An isoleucine on a helix of 4a-hydroxytetrahydrobiopterin dehydratase, the target here, marks a site where leucines and alanines lie among glutamines and charged side chains. The binder is a nanobody (VHH). All structures and binding outcomes below are computed, and none has been measured.

Target sequence: MECTPDQEGLAPLTRREIADLKSQVPDWRIEEGRLIRRFETAHFMDSIALVTEIARIAKEQEHYPDIRITEYRHVDVIWYSYRYGGITQNDLIMAAKVSAFAQSRSL

Starting nanobody: EVQLVESGGGLVQAGESLRLSCAASGSISNVLLSGWYRQPPGKQREGVAAIFSNGYPLYAESVKGRFAISKANAKNTVYLQMNSLRPEDTAVYYCKVITLSRNYWGQGTQVTVSS

Numbering runs sequentially along each chain and follows no antibody scheme. At the start, the binder's CDR1 and CDR3 meet that isoleucine, I93, and its helical neighbours, while CDR2 lies along target E17, D20, L21 and Q24. Each step applies script-chosen substitutions to the baseline, the best design so far.

In step 1, L100H in the binder's CDR3 is expected to raise affinity greatly. Histidine rests on target A100 as leucine does, but the backbone hydrogen bond to target K97 goes. Elsewhere, binder Y37 and N103 gain hydrogen bonds to target Q89 and Q61 respectively, binder L58 reaches target L21, and binder F52 leaves target Q89 and L92. The benefit may come from this wider resettling. H100 joins the baseline.

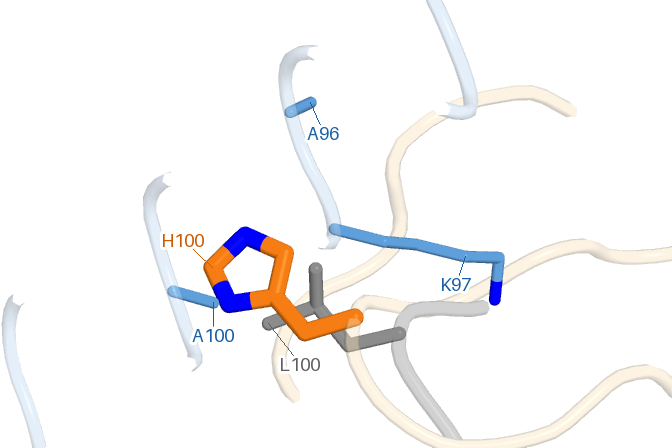
L100H beside target A96, K97 and A100, with the old side chain gray, the new one orange and target residues blue. These views use one predicted model apiece and draw its polar contacts as dashes; the text goes by what most predictions agree on, which may be fewer bonds.

Step 2 pairs N54S in CDR2 with H100D, and the prediction is that binding weakens sharply. In the baseline, N54 leans on target Q24 and H100 on target A100. The variant cannot be placed reliably, so its contacts offer no explanation and neither substitution can be singled out. Both are dropped.

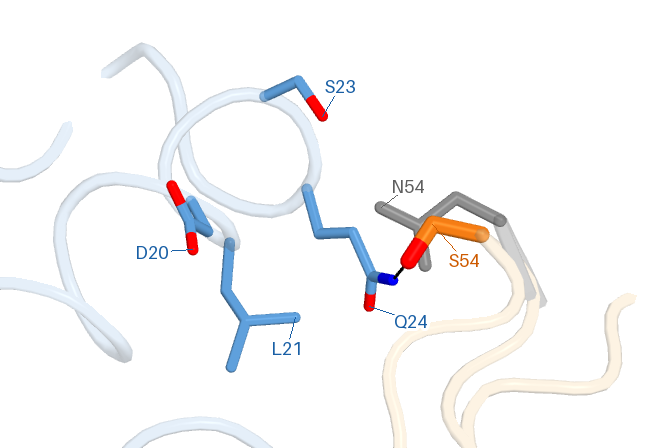
N54S with target D20, L21, S23 and Q24.

In step 3, S101L in CDR3 is predicted to weaken binding. Serine and leucine both only graze target K97, and binder N54 loses its contact with target Q24. The larger side chain appears to earn no new packing, though the local contacts do not explain the decline. S101 stays.

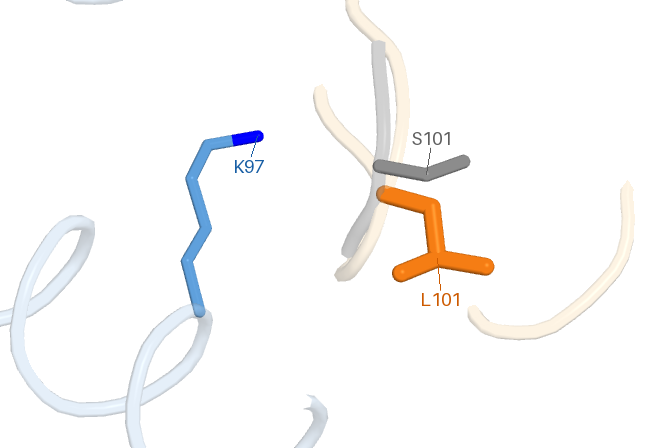
S101L next to target K97.

Step 4, I98T in CDR3, probably leaves the binder holding the target far less tightly, going by the prediction. Isoleucine sits against target I93, whereas the smaller, more polar threonine merely brushes I93 and K97. Binder F52 regains target L92, but binder L58 loses target L21 and binder N103 loses a hydrogen bond to target K97. Lost hydrophobic contact is a likely cause, and I98 is kept.

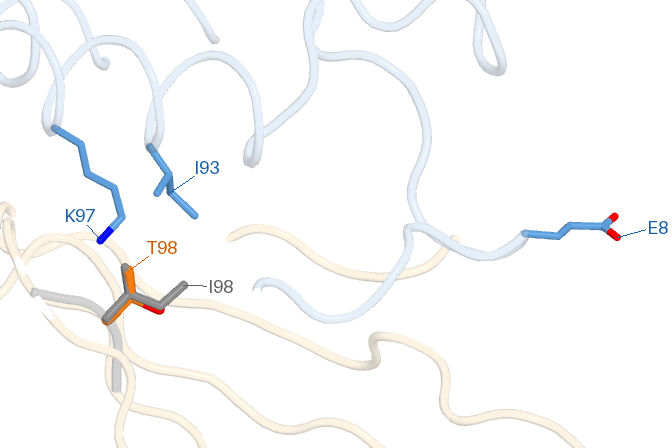
I98T with target E8, I93 and K97.

For step 5, Y56E with L58F in CDR2, the computed call is that binding is far down. Baseline Y56 covers target E17, D20 and L21 and hydrogen-bonds to D20, while L58 touches target L13, E17 and L21. No dependable pose emerges for the variant. Glutamate may be repelled by the two acids, or phenylalanine may be too bulky, but this step cannot separate the effects. The baseline stands.

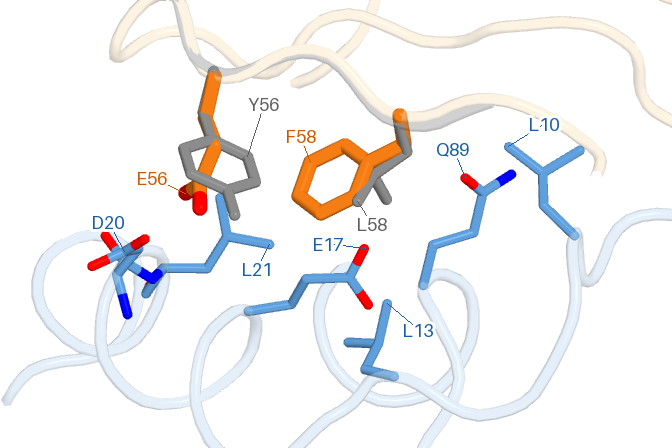
Y56E and L58F laid onto the earlier design's pose, with target L10, L13, E17, D20, L21 and Q89.

In step 6, Y56R is expected to lower affinity greatly. Arginine keeps contact with target D20 and L21 and forms a salt bridge to D20, but gives up tyrosine's packing against E17. Binder Y37 also loses its hydrogen bond to target Q89. A complementary charge apparently cannot replace the fit of the tyrosine, so Y56 remains.

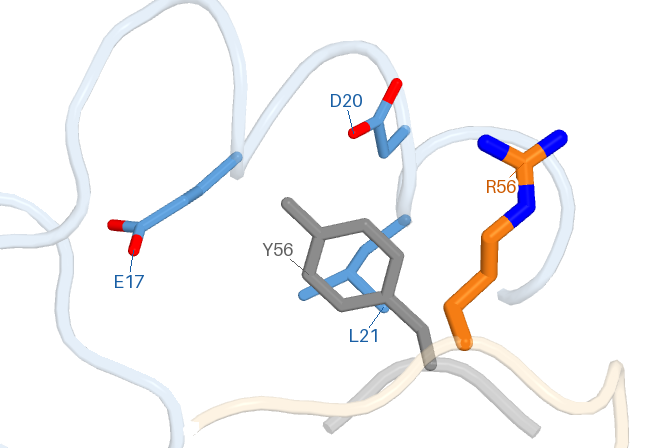
Y56R against target E17, D20 and L21.

For step 7, the prediction is that Y56F weakens binding. Phenylalanine preserves the ring contacts with target E17, D20 and L21 but has no hydroxyl to bond with D20. Elsewhere, the backbone of binder H100 gains a hydrogen bond to target K97, and binder Y37 leaves target E8. Since the residues differ only by that hydroxyl, it probably contributes. Tyrosine is retained.

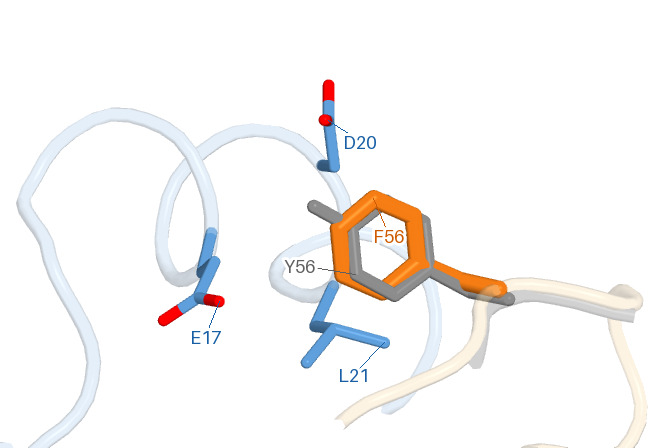
Y56F against target E17, D20 and L21.

In step 8, L32I in CDR1 is predicted to strengthen binding. The baseline leucine packs only against target A96, while isoleucine reaches I93 too. Binder F52, A60 and W105 also pick up target L92, G9 and M1 respectively. Branching closer to the backbone may suit this helical surface better at the same side-chain size. I32 is carried forward.

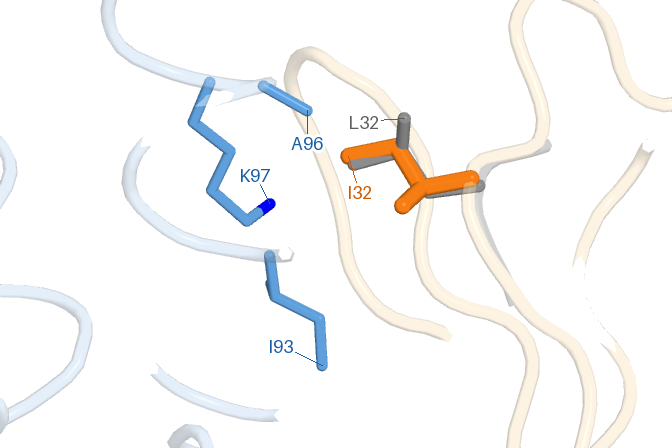
L32I with target I93, A96 and K97.

Step 9, I98L, leaves the modelled binder holding on far less tightly. The baseline isoleucine rests on target I93, but with leucine there is no trustworthy placement of the complex. Taken with I98T, this suggests that position 98 needs isoleucine's shape as well as its hydrophobicity. The substitution is dropped.

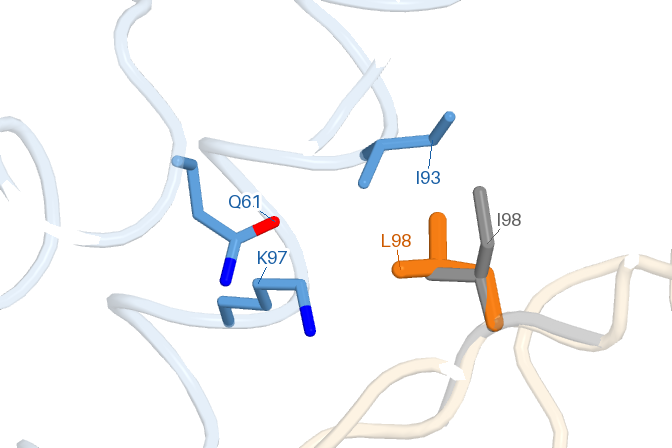
I98L laid onto the earlier design's pose, with target Q61, I93 and K97.

The computed call for step 10, Y59L in CDR2, is that binding is roughly flat. Tyrosine only skims target G9 and L10, and leucine skims L10 alone. Binder W105 loses target M1 at little apparent cost. The position seems peripheral, and the baseline keeps Y59.

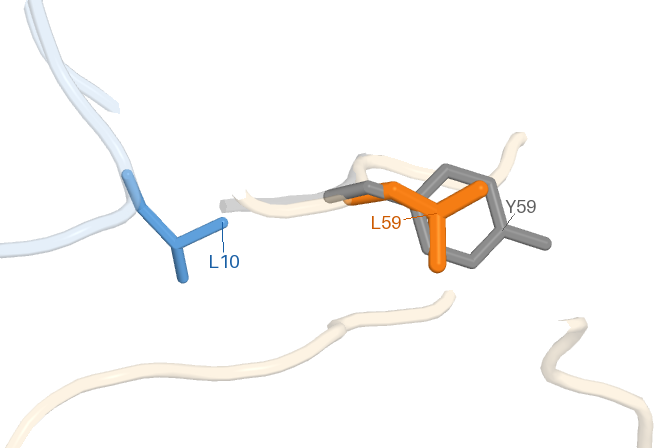
Y59L near target L10.

In step 11, L58K is expected to lower affinity steeply. Leucine lies against target L13, E17 and L21; lysine keeps L13 and makes a salt bridge to E17, but loses L21. Binder N54 gains a hydrogen bond to the backbone of target D20, while binder L33 and W105 lose target I93 and M1 respectively. The ion pair probably fails to repay the cost of putting a charge among leucines. L58 stays.

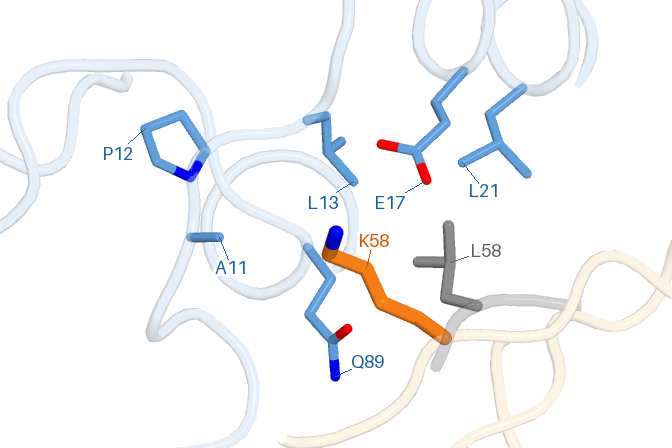
L58K with target A11, P12, L13, E17, L21 and Q89.

For step 12, the prediction is that T99W in CDR3 weakens binding severely. Threonine hydrogen-bonds to target K97 through its backbone, and the tryptophan variant has no reliable pose. The bulky ring may disturb the loop shape that presents this backbone, though no contacts confirm it. T99 is kept.

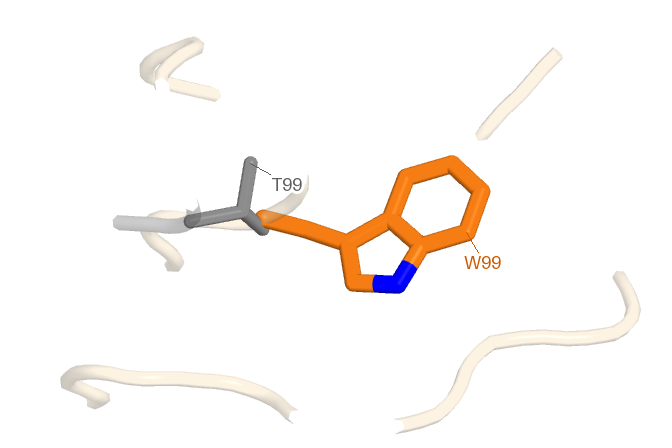
T99W laid onto the earlier design's pose, with no target residue close enough to draw.

In step 13, L33T in CDR1 and F52Y in CDR2 are together predicted to weaken binding greatly. L33 sits against target I93, which threonine hardly reaches. At position 52, tyrosine keeps target L21 but trades L92 for Q89. Both changes reduce hydrophobic contact, so either could be responsible, and neither is adopted.

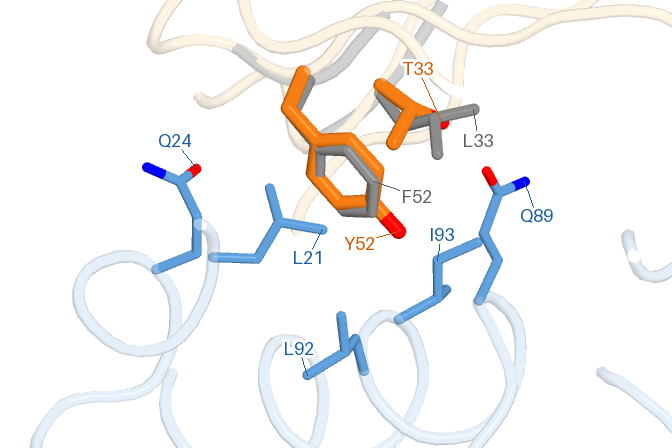
L33T and F52Y with target L21, Q24, Q89, L92 and I93.

Step 14, F52W with Y59R, probably leaves the binder holding the target more tightly, as modelled. Tryptophan keeps phenylalanine's contacts with target L21 and L92, adds Q24, Q89 and I93, and hydrogen-bonds to Q89. R59, much like the tyrosine, only grazes target L10. Binder L33 gains target Q89, while binder I32 and A60 lose target I93 and G9 respectively. The contacts point toward the larger ring, but neither substitution is tested alone. Both enter the baseline.

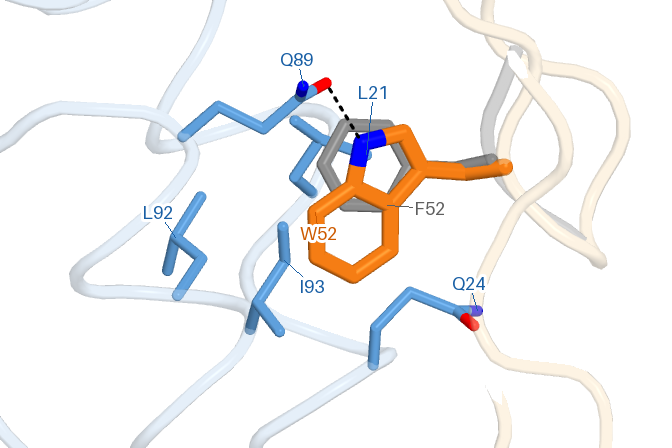
F52W with target L21, Q24, Q89, L92 and I93.

For step 15, K96S in CDR3, the computed call is that binding is about level. Lysine's salt bridge to target D6 disappears, and serine makes no lasting contact. Binder K64 gains a salt bridge to target E17, binder Y37 a hydrogen bond to target Q7, and binder A60 a contact with target G9, which together may compensate. The baseline is unchanged.

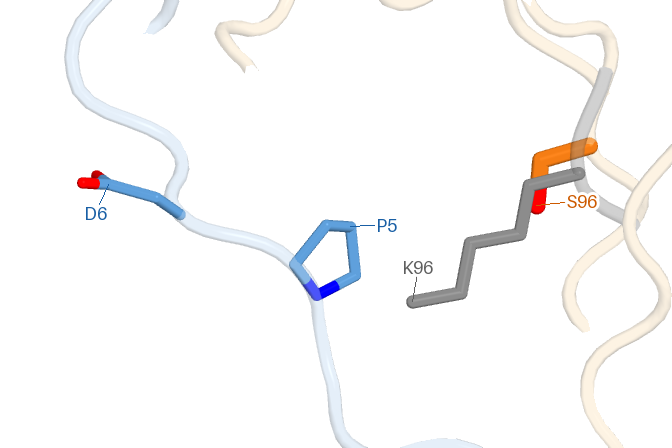
K96S near target P5 and D6.

In step 16, K96R is expected to leave affinity essentially intact. Arginine retains the charge yet loses the bridge to target D6, lightly touching C3 and T4 instead, and binder A60 gains target G9. Both substitutions at this position suggest that the bridge is dispensable. K96 stays.

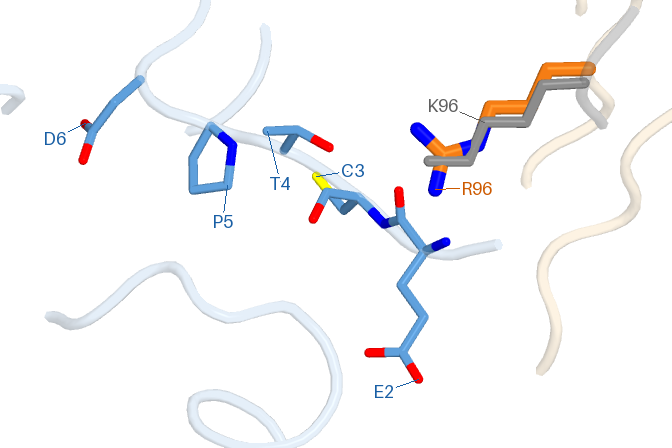
K96R with target E2, C3, T4, P5 and D6.

The best design overall comes from step 14 and carries L32I, F52W, Y59R and L100H. It is predicted to bind far better than the starting nanobody, and its interface is modelled with confidence.

Final nanobody: EVQLVESGGGLVQAGESLRLSCAASGSISNVILSGWYRQPPGKQREGVAAIWSNGYPLRAESVKGRFAISKANAKNTVYLQMNSLRPEDTAVYYCKVITHSRNYWGQGTQVTVSS

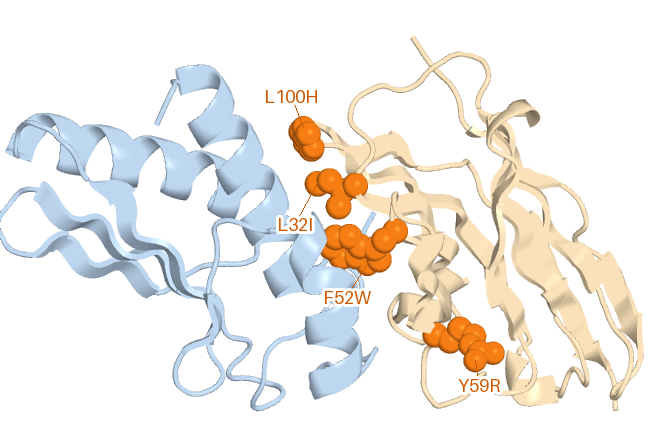
The final complex, with the target pale blue, the binder pale orange and the side chains that differ from the start as orange spheres.

Against this target, the predictions favor closely fitted hydrophobic and aromatic side chains over target L21, L92, I93 and A96. In the binder, that means isoleucine at 32 and 98, leucine at 58, and tyrosine at 56, whose hydroxyl reaches target D20. Leucine at 33 and tryptophan at 52 also belong to the favored interface, although the evidence for each comes from paired substitutions. In CDR3, histidine is preferred to leucine at 100, beside target A100, and threonine to tryptophan at 99, where the backbone bonds to target K97. Binder S53 and N103 add hydrogen bonds, to target Q24 and to target Q61 and K97 respectively, while binder positions 59 and 96 tolerate the changes tried.

The predictions disfavor trading packing for a salt bridge at binder 56 or 58, even with target acids close by. They also argue against removing the hydroxyl of Y56, putting leucine at 101, and reshaping I98, even into its isomer leucine.